The starting design is a 125-residue nanobody directed at the ribosomal processing cysteine protease Prp from a Spirochaetales bacterium.

Target sequence: MQGYRVIRVRASLAGNGCLQALEATGHAFRVASGYSPVCAAVTAFLRTAGELLGAEKELEVRVSAPEEGSFAMRVGEVPSHRVCRIQGITDFLLFGIQRLAEDAPEEVSFIFKEGE

Starting design: QVQLQESGGGLVQAGGSLRLSCAASGHTPLIYATGWFRQAPGKEREFVGAIKKRTGSTSYADSVKDRFTISRDNAKNTVYLEMNNLKPEDTAVYYCAATFDTTSELTDPDDAQYWGQGTQVTVSS

Residues are numbered sequentially along each chain, without an antibody numbering scheme. The binder's CDR1 and CDR2 sit against a helical stretch of the target, from Asp91 to Asp103. Its CDR3 runs beside the target strand carrying Phe110, Ile111 and Phe112, and its N-terminus reaches the backbone of target Leu13 and Ala14. Every structure and binding outcome described here is computed rather than measured.

## Design 1: Y32F+T103N

Binder Tyr32 in CDR1 packs on target Glu102, while Thr103 in CDR3 only grazes the strand. Predicted binding is unchanged, so neither change is kept. Phe32 and Asn103 make the same contacts as their predecessors, suggesting that the tyrosine hydroxyl contributes little.

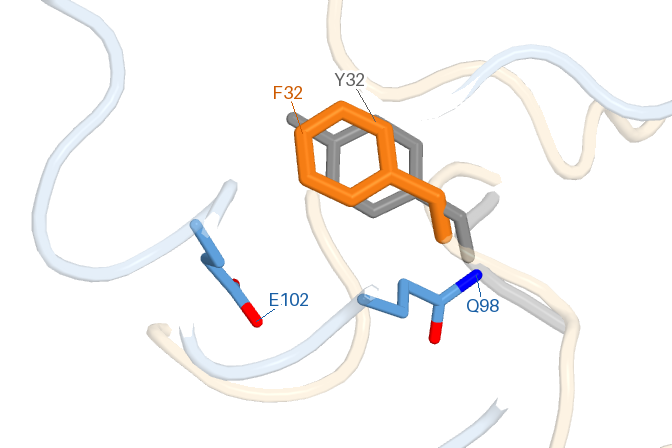
Y32F near target Gln98 and Glu102, with the old side chain gray, the new one orange and target residues blue. Here and below, any dashes link polar atoms that lie close in one sampled model; only those that persist from model to model count as bonds in the text.

## Design 2: T102H

Thr102 in CDR3 packs on target Ala101 and hydrogen-bonds to the Phe110 backbone, partly through its own backbone. Predicted affinity decreases, and the change is dropped. No reliable pose emerges, but a bulky imidazole may not fit where the two backbones approach so closely.

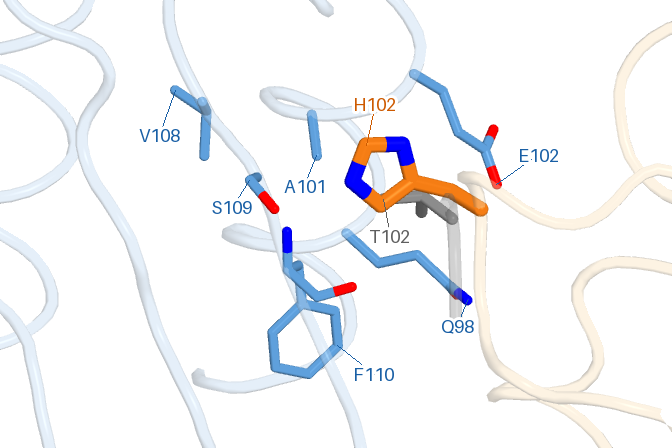
T102H with target Gln98, Ala101, Glu102, Val108, Ser109 and Phe110.

## Design 3: Q113N

Gln113 in CDR3 packs on target Phe112 and hydrogen-bonds to its backbone. Shortening it is expected to enhance affinity, making this the best design so far. Asn113 keeps the packing but loses the hydrogen bond, so the contacts do not explain the gain.

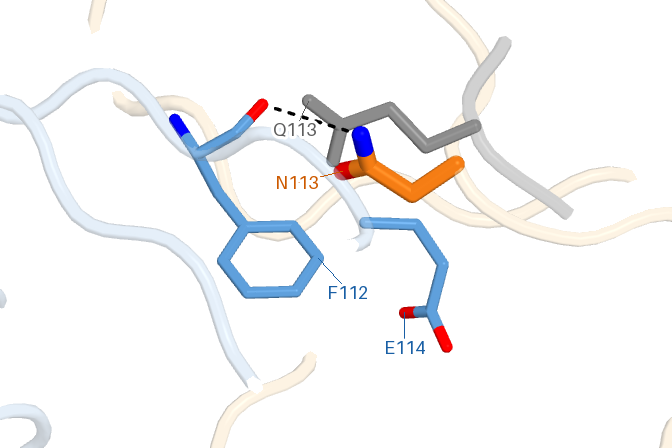
Q113N beside target Phe112 and Glu114.

## Design 4: S57I+F100M

Ser57 in CDR2 has no steady target contact. Phe100 in CDR3 packs on target Phe112, and its backbone hydrogen-bonds to target Gln98. The pair leaves predicted affinity about level and is not adopted. Ile57 stays clear of the target, and Met100 preserves both interactions. Elsewhere, binder Gln1 gains a hydrogen bond to target Glu114, while binder His27 stops packing on target Gly17.

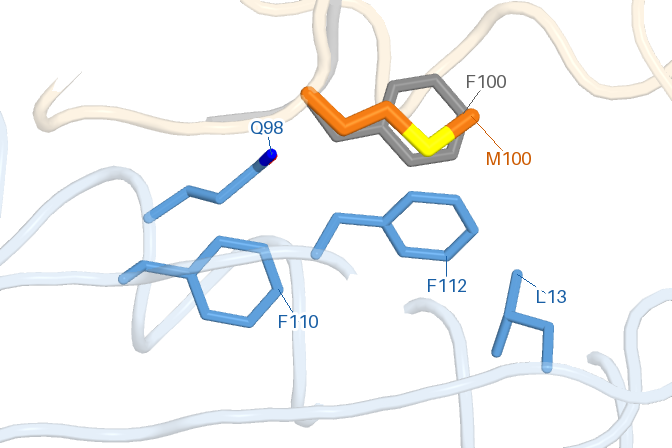
F100M among target Leu13, Gln98, Phe110 and Phe112.

## Design 5: F100M

Phe100, with its contacts to target Gln98 and Phe112, is now replaced alone. Predicted binding is again unchanged, and phenylalanine stays. Methionine reproduces both contacts, so an aromatic ring seems unnecessary here.

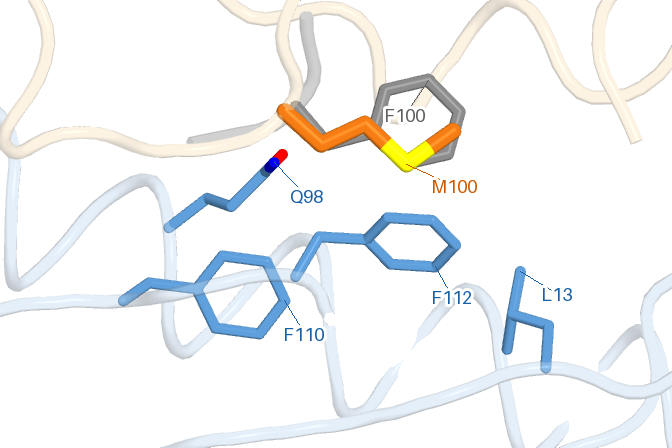
F100M with target Leu13, Gln98, Phe110 and Phe112.

## Design 6: S57I+D101S

Ser57 makes no steady contact, whereas Asp101 in CDR3 packs on target Ile111 and Phe112 and hydrogen-bonds to the Phe112 backbone. Predicted affinity increases, and both changes enter the best design so far. Ser101 keeps just the hydrogen bond, and binder Thr103 now packs on Ile111. Since Ile57 still makes no steady contact, serine is the likelier cause, perhaps because it removes a charge beside nonpolar side chains.

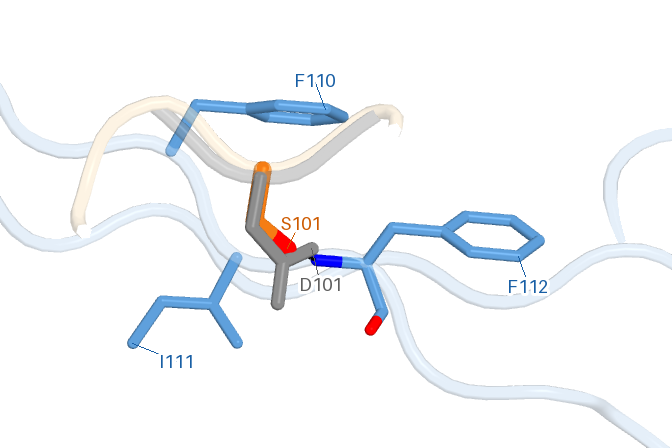
D101S along target Phe110, Ile111 and Phe112.

## Design 7: P29S+F100N

Pro29 in CDR1 only brushes target Phe95 and Gln98, and Phe100 contacts target Gln98 and Phe112. There is no clear shift in predicted binding, so both are retained. Ser29 remains peripheral, and Asn100 keeps phenylalanine's contacts, although binder Tyr114 stops packing on Phe112. Position 100 may be tolerant because its hydrogen bond comes from the backbone.

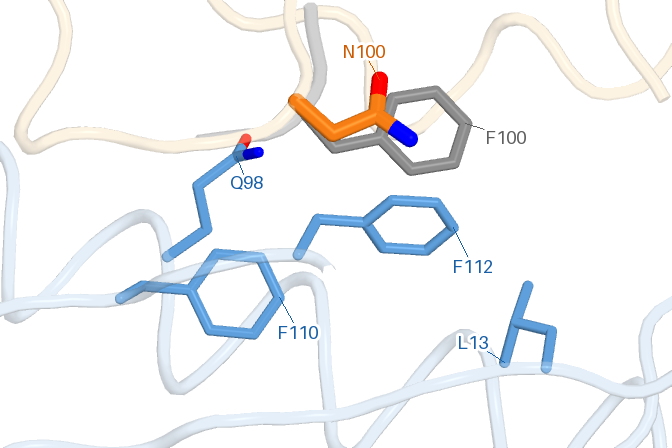
F100N near target Leu13, Gln98, Phe110 and Phe112.

## Design 8: Y32R

Binder Tyr32 rests on target Glu102. With arginine in its place, predicted affinity holds steady, and the change is not kept. Arg32 forms a salt bridge with Glu102, hydrogen-bonds to target Gln98 and packs on target Phe95. However, it also approaches the positive target Arg99, and binder Thr103 loses its packing on target Ile111. These costs may cancel the gains.

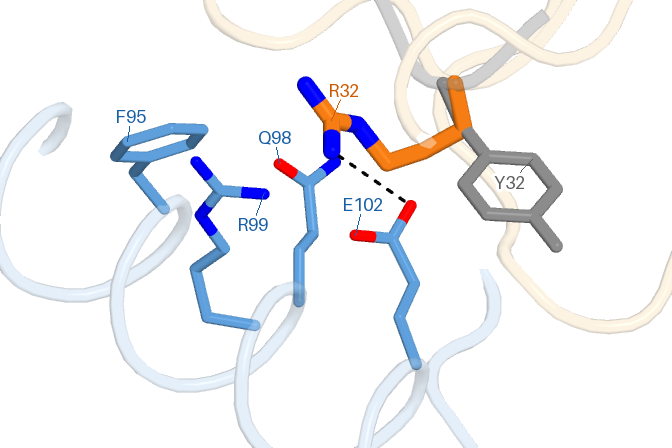
Y32R facing target Phe95, Gln98, Arg99 and Glu102.

## Design 9: P29L+Y114F

Pro29 lies at the edge of the target helix, while Tyr114 in CDR3 packs on target Phe112 and Glu114 and hydrogen-bonds to the latter. Predicted binding is improved, and this becomes the best design so far. Leu29 packs on target Asp91 and Phe95, whereas Phe114 only grazes Phe112. Better nonpolar cover of the helix is a plausible reason, though this design cannot separate the two changes.

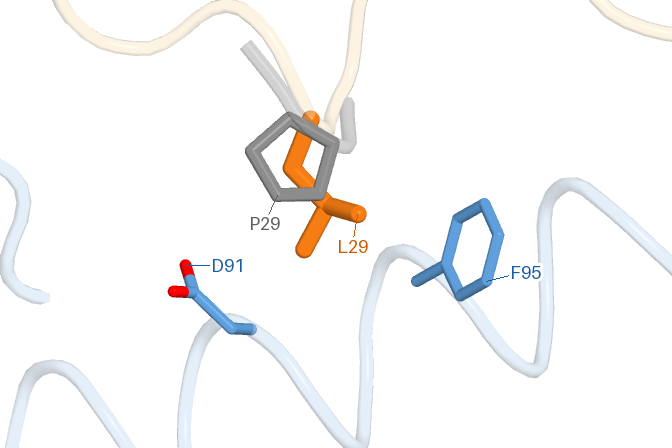
P29L against target Asp91 and Phe95.

## Design 10: L30N

Leu30 in CDR1 packs on target Leu94 and Phe95, and its backbone hydrogen-bonds to target Gln98. Predicted affinity decreases sharply, so leucine stays. Asn30 adds a side-chain hydrogen bond to Gln98 but loses the packing, and binder Leu29 comes away from target Asp91. A polar amide appears to be a poor substitute on this hydrophobic patch.

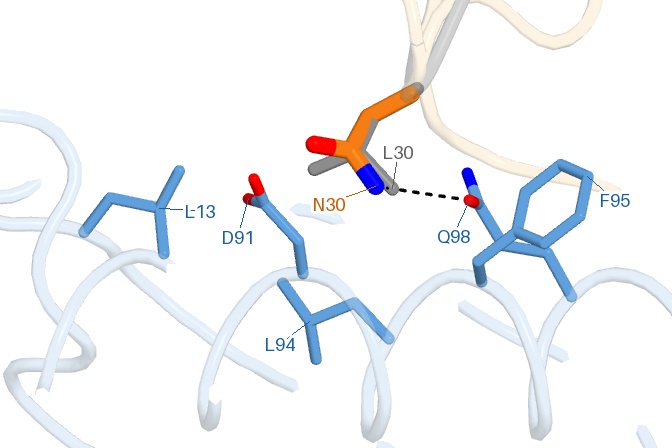
L30N with target Leu13, Asp91, Leu94, Phe95 and Gln98.

## Design 11: R54S

Arg54 in CDR2 forms salt bridges with target Glu102 and Asp103, and packs on Glu102 and the like-charged target Arg99. Serine is expected to reduce affinity and is not adopted. It makes only a hydrogen bond to Glu102. The lost attraction and packing probably outweigh any relief from repulsion.

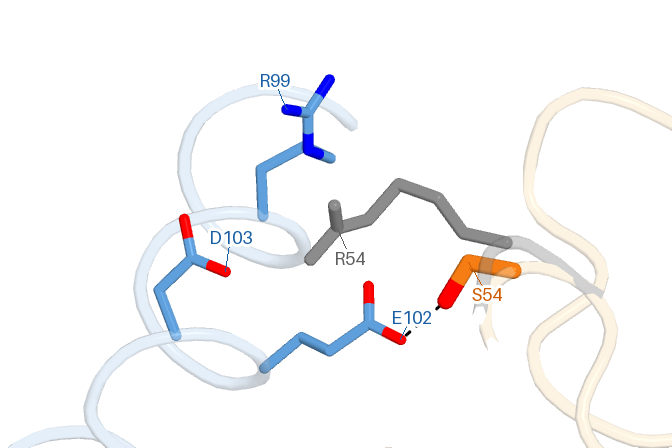
R54S opposite target Arg99, Glu102 and Asp103.

## Design 12: S101Y+T103I

Binder Ser101 hydrogen-bonds to the backbone of target Phe112, and binder Thr103 packs on target Ile111. This design is far inferior by the score and is discarded. Tyr101 packs on Ile111 and Phe112 but lacks the hydrogen bond, while Ile103 makes no steady contact. Either loss could be responsible.

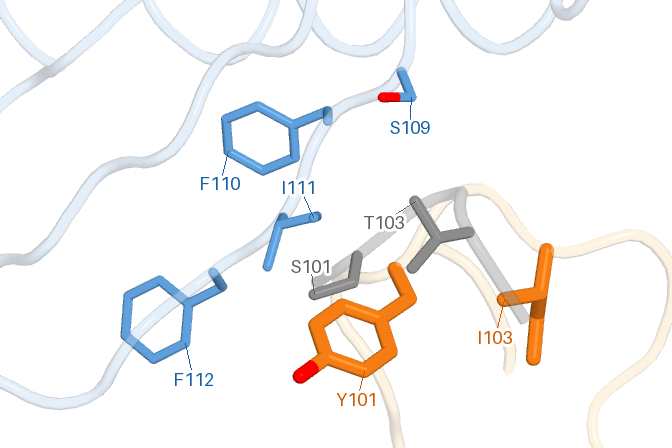
S101Y+T103I along target Ser109, Phe110, Ile111 and Phe112.

## Design 13: S101D

Binder Ser101, hydrogen-bonded to the target Phe112 backbone, reverts to aspartate. Predicted binding is reduced, so serine remains. Asp101 keeps the hydrogen bond and adds packing on target Ile111, which suggests that the cost lies in partly burying a carboxylate. This single change supports crediting serine for the gain in design 6.

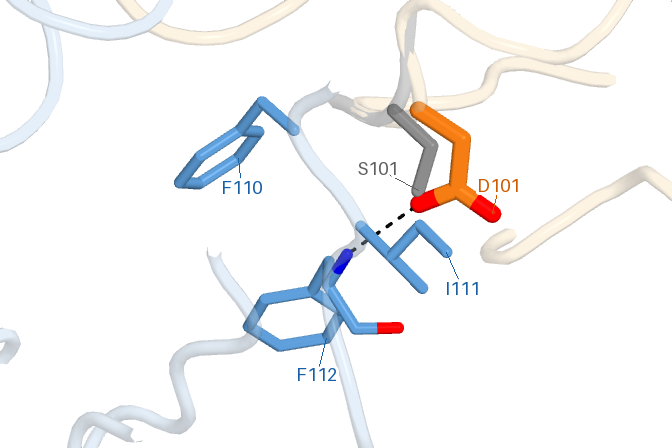
S101D beside target Phe110, Ile111 and Phe112.

## Design 14: H27L+T55E

His27 in CDR1 packs on target Gly17 and hydrogen-bonds to target Asp91, while Thr55 in CDR2 lightly touches target Glu102. Predicted affinity falls steeply, and neither change is kept. Without a dependable pose, the explanation is tentative: leucine cannot supply the hydrogen bond, and glutamate would bring negative charge toward an acidic patch.

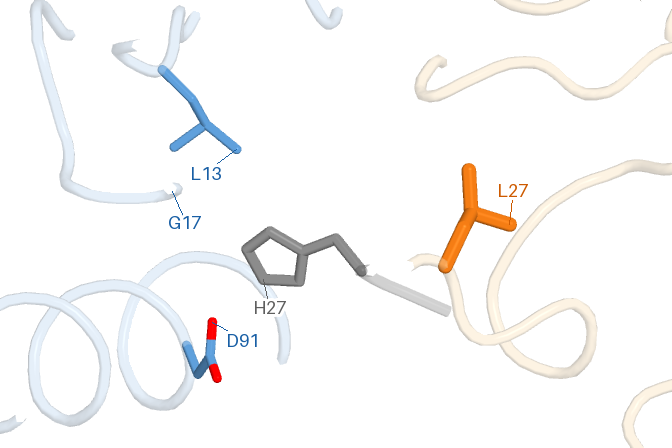
H27L, laid onto the earlier design's pose, with target Leu13, Gly17 and Asp91.

## Design 15: L29S+F100M

Binder Leu29 packs on target Asp91 and Phe95, and binder Phe100 contacts target Gln98 and Phe112. The result is inferior by the score and is set aside. Ser29 scarcely reaches the helix, Met100 keeps the existing contacts, and binder Arg54 loses its packing on target Glu102. Because F100M alone was neutral earlier, losing Leu29 is the likelier cause.

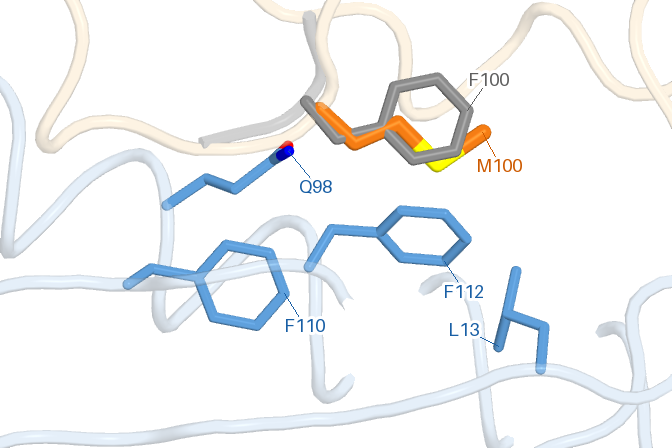
F100M surrounded by target Leu13, Gln98, Phe110 and Phe112.

## Design 16: S101I+T103I

Binder Ser101 and Thr103 meet the target strand at Phe112 and Ile111, respectively. Two isoleucines are expected to reduce affinity greatly and are not adopted. Ile101 loses the hydrogen bond and only skims the strand, while Ile103 again has no steady contact. Designs 12 and 16 share T103I, so the blame cannot be assigned to position 101 alone.

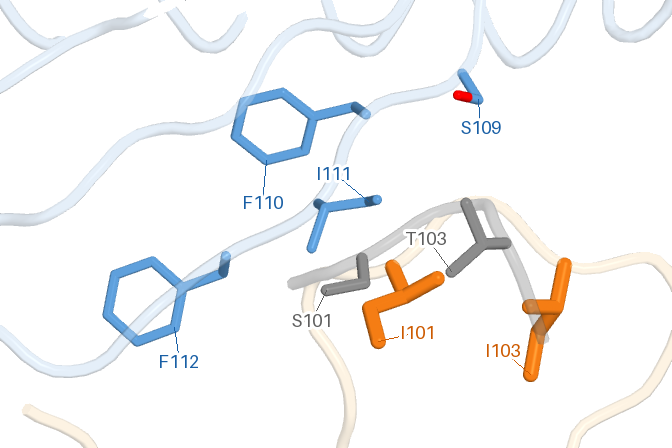
S101I+T103I next to target Ser109, Phe110, Ile111 and Phe112.

## The final design and the target's preferences

The best overall is design 9, which carries P29L+S57I+D101S+Q113N+Y114F. Its predicted binding is much better than that of the starting design, and its interface is modelled with confidence.

Final design: QVQLQESGGGLVQAGGSLRLSCAASGHTLLIYATGWFRQAPGKEREFVGAIKKRTGITSYADSVKDRFTISRDNAKNTVYLEMNNLKPEDTAVYYCAATFSTTSELTDPDDANFWGQGTQVTVSS

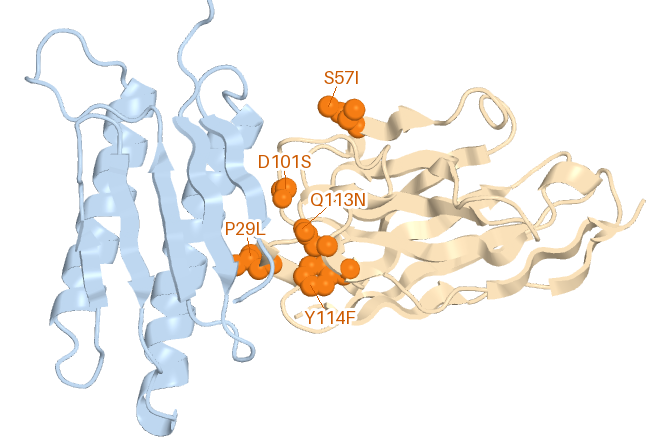
The final complex, with the target pale blue, the binder pale orange and side chains that differ from the start as orange spheres.

On the target helix, the predictions favor nonpolar side chains over Leu94 and Phe95, supplied by binder Leu30 and probably helped by Leu29. They also favor a long, positive side chain at binder position 54, facing target Glu102 and Asp103. Binder His27 is worth keeping as a hydrogen-bond partner for target Asp91, although it was never changed alone.

Along the target strand, the predictions favor compact, uncharged polar residues: binder Ser101 and Thr102 bond to the backbone, Thr103 rests on target Ile111, and asparagine is preferred to glutamine at position 113. Binder positions 32 and 100 tolerate varied side chains.

The changes to avoid, by these predictions, are small polar residues over the hydrophobic patch, loss of the charge at position 54, aspartate at 101, histidine at 102, and larger hydrophobic residues at 101 and 103 together.